# Minibinder design against a CarD family regulator

The target was a CarD family transcriptional regulator from Proteinivorax.

Target sequence: MFSIGDKIVYPMHGAGVIKNIEERKVLDKLEKYYELKIPIGSITAFVPVSKVERLGIRKVVSAGELKKVFEILSTDQGAMPSNWNRRYRQNLDKLKTGDVFQVAEVVKDLTIRDENKGLSSGEKRMLEKSRQILVSEIVLAKDICEDEADNLLYNACRV

Starting binder sequence: QAYIFDPKKEKKQRKELLKELEKLEKEGKISSELYSRLRKKVSNNNEDMKEAAKEAFFVIDKAQ

Modelled complex:
């Protein structure tokens, strides 16, 4: 159960804030809805409270968890599949979980591959999206501006 | 499902909401009176569009 002002993550859409909770009688049934403001795409989401878990919506990570995110970004990972279909699907599945650690793995792995071998156009779009999602969570977790979060991510991946 | 309001796609989203409301009315899942009221509100192109779309979504969500 979230409260107004809670910092949350909507998988594949990024981090945002609970702006309102509305209880309404619709067709003689009482239901609660969250209103989420998600800066990526400047979208507003209206989410039935009963569907939050199924959608994978979670709170933004703690400072301790964020430290582990940066450890992942600074550490070389195991090799990704050589087959581009398997590699793309594996990374997409990781992003769909909404798990911040798996998002970080995708960002790191694709960043390193782009530097060493280059990425397909689909992988470039995926890297851009996954970076954007991760930056949005860092912004809210550390309460810093987007440029600073971007720099932290860039520096973590280079070191 | 969640309803995602994207201001850059407002006209498309409005058309999709109206189409779903009409379908529900034809299937008997909402009354003709409710359909008529929501259609009017969603079709009204003013600052209330976000609230009208939200009400329509809530009805669509509960009627399914």
């Amino acid at each position: 159960m979230f409260s107004i002002g809670d910092k949350i993550v909507y998988p594949m859409h990024g981090a945002g804030v609970i702006k309102n909770i509305e209880e309404r009688k619709v067709l003689d049934k009482l239901e609660k809805y969250y209103e989420l403001k998600i800066p990526i795409g400047s979208i507003t989401a209206f989410v039935p409270v009963s569907k939050v878990e199924r959608l994978g919506i979670r709170k933004v990570v703690s400072a301790g968890e964020l430290k582990k995110v940066f450890e992942i970004l600074s550490t070389d990972q195991g090799a990704m599949p050589s087959n581009w279909n398997r590699r793309y699907r594996q990374n997409l599945d990781k992003l769909k979980t909404g798990d911040v650690f798996q998002v970080a793995e995708v960002v790191k792995d694709l960043t390193i591959r782009d530097e060493n071998k280059g990425l397909s156009s689909g992988e470039k779009r995926m890297l851009e999206k996954s970076r954007q999602i991760l930056v949005s969570e860092i912004v809210l977790a550390k309460d810093i501006c987007e440029d600073e979060a971007d720099n932290l991510l860039y520096n973590a991946c280079r070191v | 499902q969640a309803y995602i309001f994207d201001p850059k796609k407002e006209k498309k989203q409005r058309k999709e909401l109206l189409k779903e409301l009409e379908k529900l009315e034809k299937e008997g899942k909402i009354s003709s009176e409710l359909y008529s009221r929501l259609r009017k509100k969603v079709s009204n192109n003013n600052e209330d569009m976000k609230e009208a779309a939200k009400e329509a979504f809530f009805v669509i969500d509960k009627a399914q």

All structures and outcomes described here were computed, and none has been tested in the laboratory.

## F58M

F58M, in the binder's third helix, ranked higher than the starting design and became the parent. The phenylalanine had rested against target residues R24, V26 and Y33, and methionine touched the same ones. Its flexible side chain may have fitted this surface more easily than a rigid ring, though the contacts alone did not explain the gain.

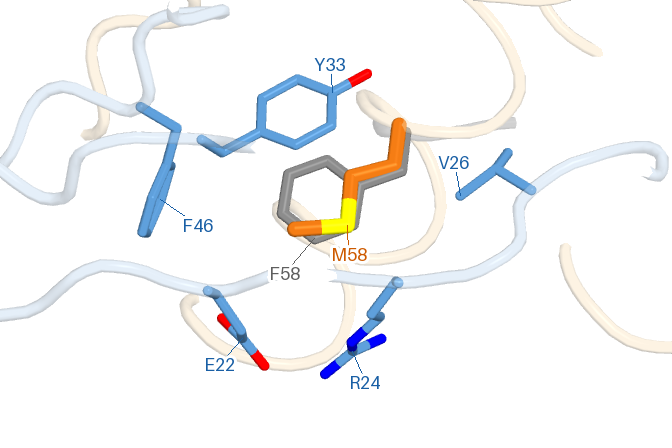
F58M with target residues R24, V26 and Y33, showing the old side chain in gray, the new one in orange and the target's residues in blue. Throughout, dashed lines are the polar contacts of just the one model drawn; only those that persist from model to model count as bonds in the text.

## D6I

The D6I variant ranked far lower than the parent and was discarded. Binder D6, in the loop after the first strand, had lain against target I43. Isoleucine might seem a natural partner for that hydrophobic residue, but the variant could not be placed reliably on the target, so its contacts offered no explanation.

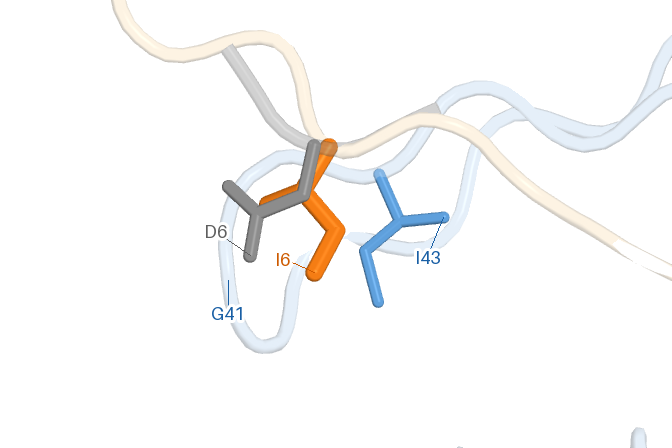
D6I with target residues G41 and I43.

## A2V

A2V, just before the binder's strand, was predicted to bind more weakly, so alanine stayed. Valine kept alanine's contacts with target Y10 and V47 and also reached L55, while binder K54 gained a salt bridge to target E35. These additions did not account for the decline. The branched side chain may have been awkward so close to where the two backbones paired.

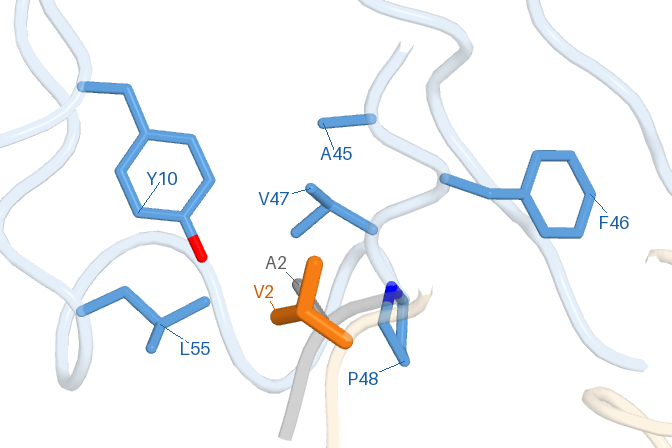
A2V with target residues Y10, V47 and L55.

## K62A

K62A, near the end of the third helix, was predicted to stabilize the complex and joined F58M in the parent. Lysine had touched target V26 and formed a salt bridge with E31. Alanine gave up that bridge, but sat against target V26 and L27 and made a backbone hydrogen bond to K29.

Binder I30 also came into contact with target L27, and binder V59 with target V26, although binder M58 lost touch with V26. The small side chain probably let this end of the helix settle against the target's hydrophobic residues, outweighing the lost charge pair.

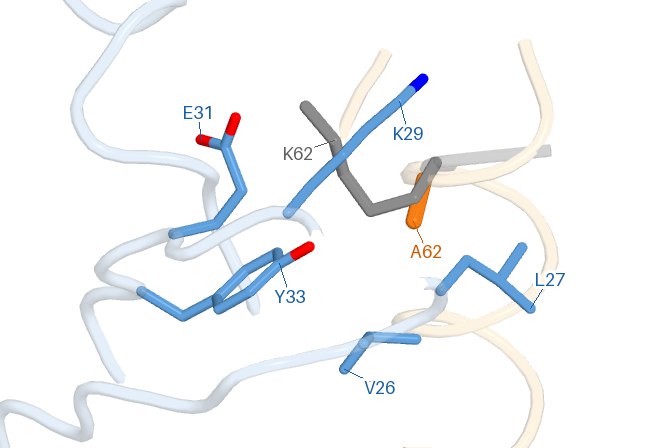
K62A with target residues V26, L27, K29 and E31.

## F5I

F5I, in the binder's strand, ranked far lower and was dropped. Isoleucine preserved phenylalanine's backbone hydrogen bond with target T44 and added packing against that residue. However, binder Y3 and K50 stopped packing against target F46, and binder K8 lost its hydrogen bond to the backbone of target G41. Binder M58 reached target F46, but binder E51 came near the like charge of target E22. Removing the ring appeared to shift the interface well beyond the mutated site.

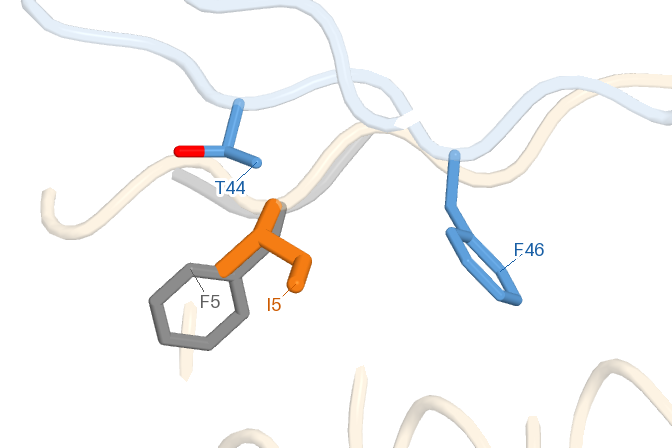
F5I with target residues T44 and F46.

## F57L

F57L, in the third helix, was predicted to bind much more weakly, and the parent was retained. Binder F57 had nestled among target Y33, F46 and P48, whose aromatic and proline rings offered good partners for a flat, nonpolar side chain. Leucine only grazed F46. Binder Y3 also traded its packing against target F46 for P48 and L55, and binder A2 lost target V47. Leucine seemed too small to span the patch.

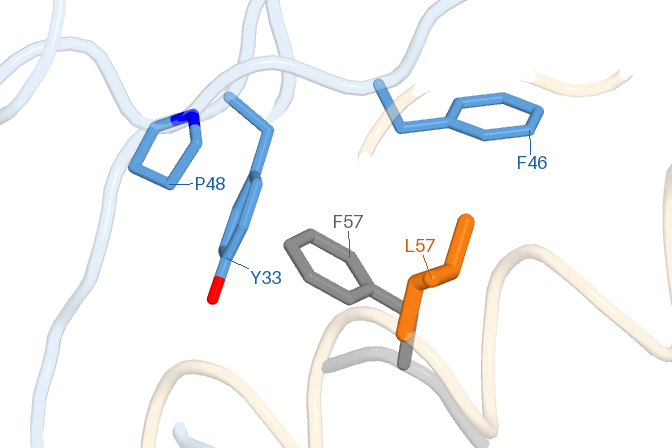
F57L with target residues Y33, F46 and P48.

## F57M

F57M, at the same position, also ranked far below the parent and was set aside. Like leucine, methionine lost target Y33 and P48 and made only marginal contact with F46. Together, these variants suggested that the site needed the breadth of an aromatic ring as well as hydrophobicity.

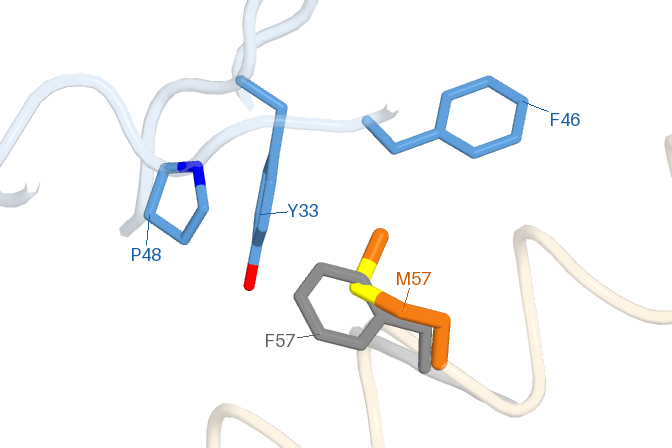
F57M with target residues Y33, F46 and P48.

## D6F

The loop mutation D6F was predicted to destabilize the complex and was not kept. Phenylalanine lay against target I43 as aspartate had, but the hydrogen bond from binder K8 to target G41 disappeared, as did the contact between binder I30 and target L27. Since both hydrophobic replacements ranked lower, the small, charged aspartate may have helped to shape this loop.

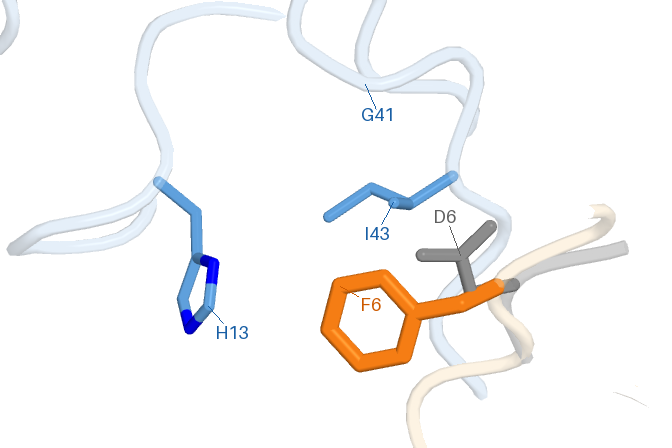
D6F with target residues H13, G41 and I43.

## F5Y

With F5Y in its strand, the binder was predicted to bind more tightly, and the mutation was carried forward with F58M and K62A. Tyrosine retained the backbone hydrogen bond with target T44 and added packing against it, although binder Y3 no longer packed against target F46. Isoleucine had also gained the T44 contact, so that alone could not explain the improvement. Keeping the ring while adding a hydroxyl may have suited the partly polar surface around the threonine.

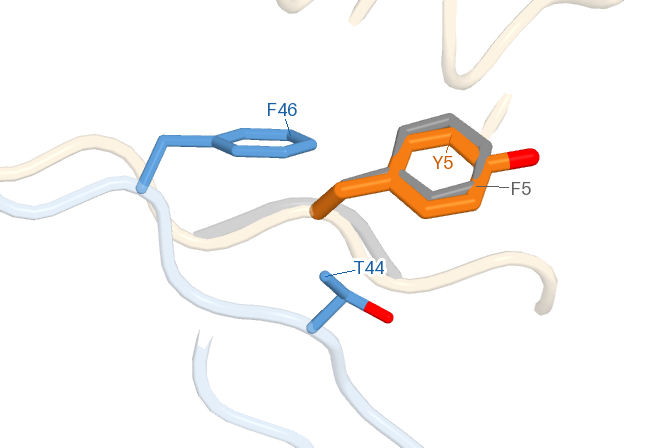
F5Y with target residues T44 and F46.

## A62L

A62L, in the third helix, ranked far lower than the new parent and was rejected. Leucine touched target V26, K29 and E31, but lost alanine's contact with L27 and its backbone hydrogen bond to K29. A new salt bridge between binder E51 and target R24 did not compensate. The added bulk probably kept the helix from seating as it had with alanine.

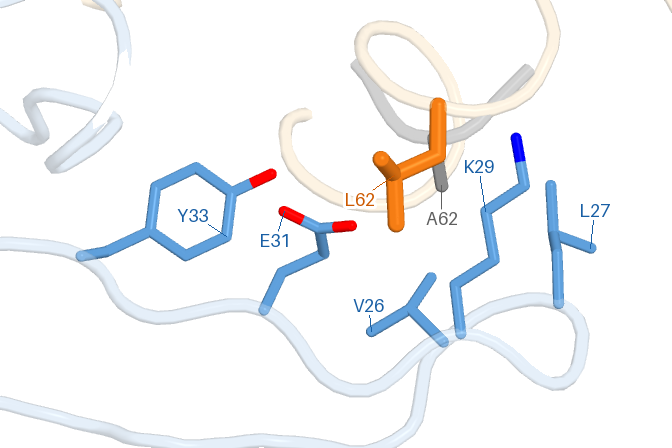
A62L with target residues V26, L27, K29 and E31.

## Q1W

At the binder's N-terminus, Q1W ranked lower, so glutamine remained. Glutamine had only brushed target P48 and K51, and tryptophan made similarly faint contact with those residues and L55. Binder Y3 regained its packing against target F46. The large ring found no firm seat, but the contacts gave no clear cause for the decline.

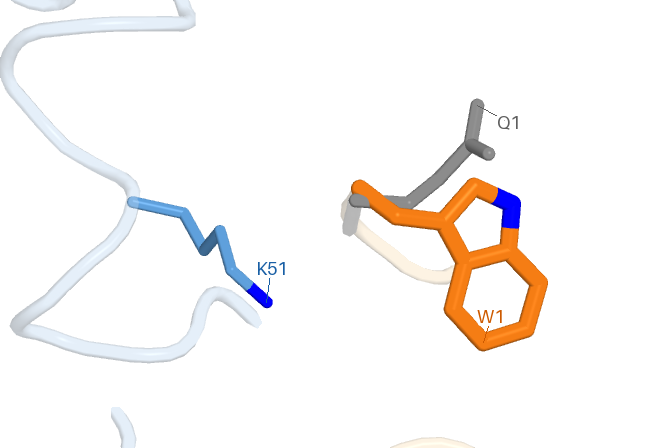
Q1W with target residue K51.

## P7N

P7N, in the loop after the strand, was predicted to weaken binding and was not adopted. Proline had lightly touched target S42, whereas asparagine had no consistent partner. Binder Y5 lost its packing against target T44, while binder Y3, E51 and M58 gained interactions with target F46, R24 and V26, respectively. Proline's value may have lain in restricting the loop's backbone.

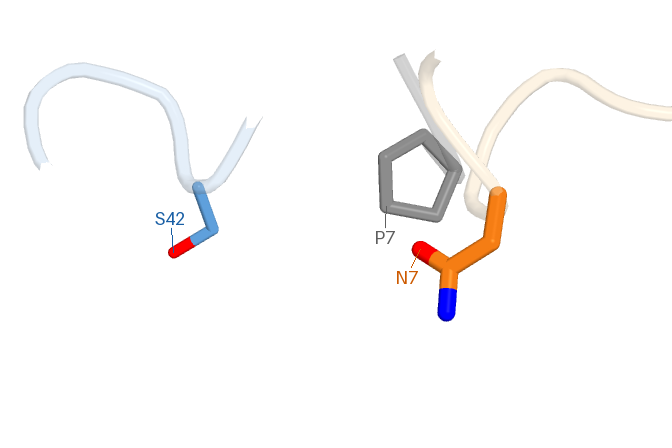
P7N with target residue S42.

## Y5N

The strand mutation Y5N was predicted to destabilize the complex greatly, and tyrosine stayed. Asparagine kept both the backbone hydrogen bond and the packing with target T44. Elsewhere, binder I4 lost target A45, binder K50 lost target T44, and binder K8 lost its hydrogen bond to target G41, although binder E51 gained a salt bridge to target R24. As with isoleucine, the losses suggested that an aromatic ring here supported the surrounding interface.

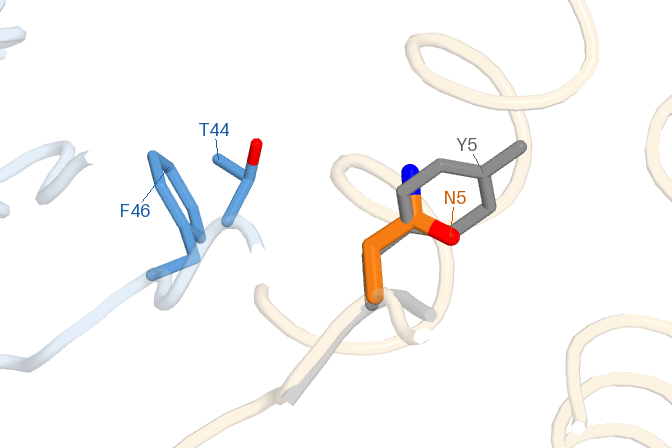
Y5N with target residues T44 and F46.

## K50F

K50F, in the third helix, ranked below the parent and was discarded. Lysine had paired its charge with target E35 while lying against T44 and F46. Phenylalanine touched E35 and T44 but lost F46 and could not form the salt bridge. Binder K54 took over the bridge and binder M58 reached target F46, while binder Y5 lost its packing against target T44. Lysine's nonpolar stem and charged tip seemed the better match for this mixed surface.

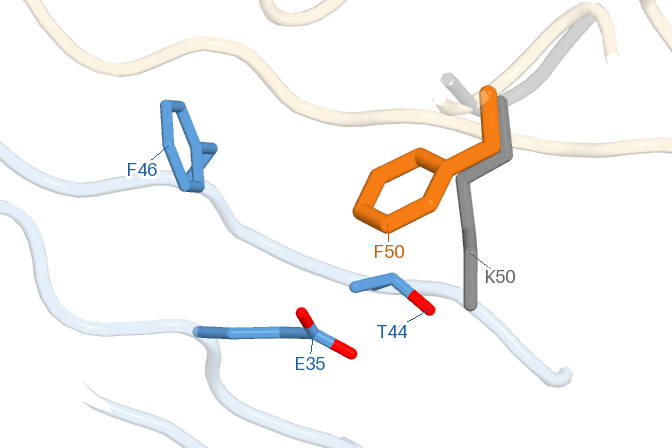
K50F with target residues E35, T44 and F46.

## Q64R

Q64R, at the binder's C-terminus, ranked about level with the parent and was not carried forward. Glutamine had scarcely reached target K29, and arginine made no lasting contact with the target. The position appeared to contribute little to the interface.

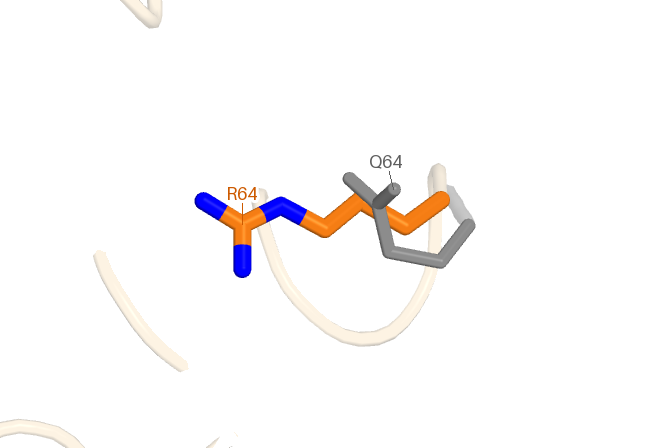
Q64R, with no target residue close enough to be drawn.

## A62M

The A62M variant was predicted to bind more weakly, leaving the parent unchanged. Like leucine at this helix position, methionine touched target V26, K29 and E31 and lost L27. It kept the backbone hydrogen bond to K29, however, and binder Y3 regained packing against target F46, which may explain the milder penalty. Lysine, leucine and methionine all ranked below alanine, pointing to a preference for a small residue.

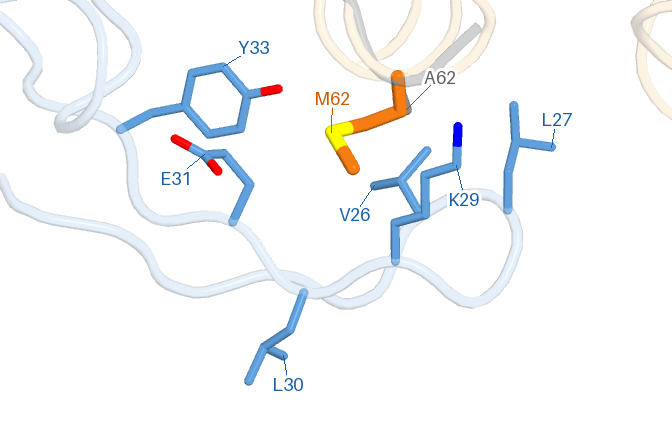
A62M with target residues V26, L27, K29 and E31.

## The final design: F5Y, F58M and K62A

The best design combined F5Y, F58M and K62A. It ranked far higher than the starting binder, and its interface was predicted with confidence.

Final binder sequence: QAYIYDPKKEKKQRKELLKELEKLEKEGKISSELYSRLRKKVSNNNEDMKEAAKEAFMVIDAAQ

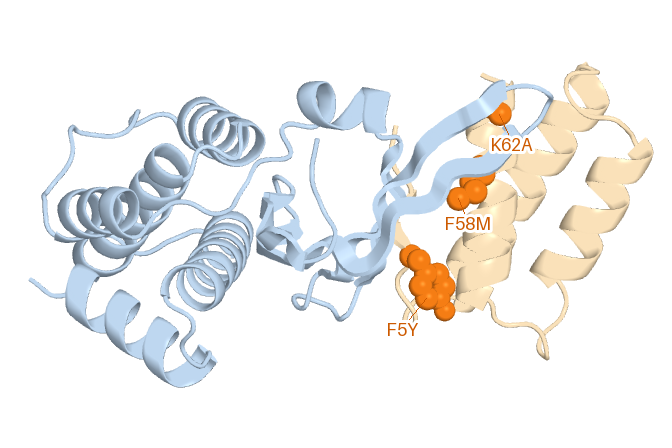
The final complex, with the target in pale blue, the binder in pale orange and the side chains that differ from the start as orange spheres.

## What the predictions favored

The predictions favored a binder strand paired through the backbones of Y3 and Y5 with target F46 and T44, with binder I4 lying against target Y10, H13, I43 and A45. Binder position 5 did best with an aromatic residue, preferably tyrosine. Around the strand, the binder's small A2, charged D6 and rigid P7 outranked every replacement tried.

On the third helix, the preferred residues were an aromatic F57 against target Y33, F46 and P48, a flexible M58 against target R24 and Y33, and a small A62 beside target V26 and L27. Binder K50, K54 and D61 formed salt bridges with target E35, E22 and K51, respectively, though only K50 was tested by mutation.

The predictions argued against removing the ring at binder position 5 or 57, enlarging position 62, or placing bulky hydrophobic residues at positions 1, 6 and 50. Extra contacts alone were a poor guide, since several variants gained them and still ranked lower.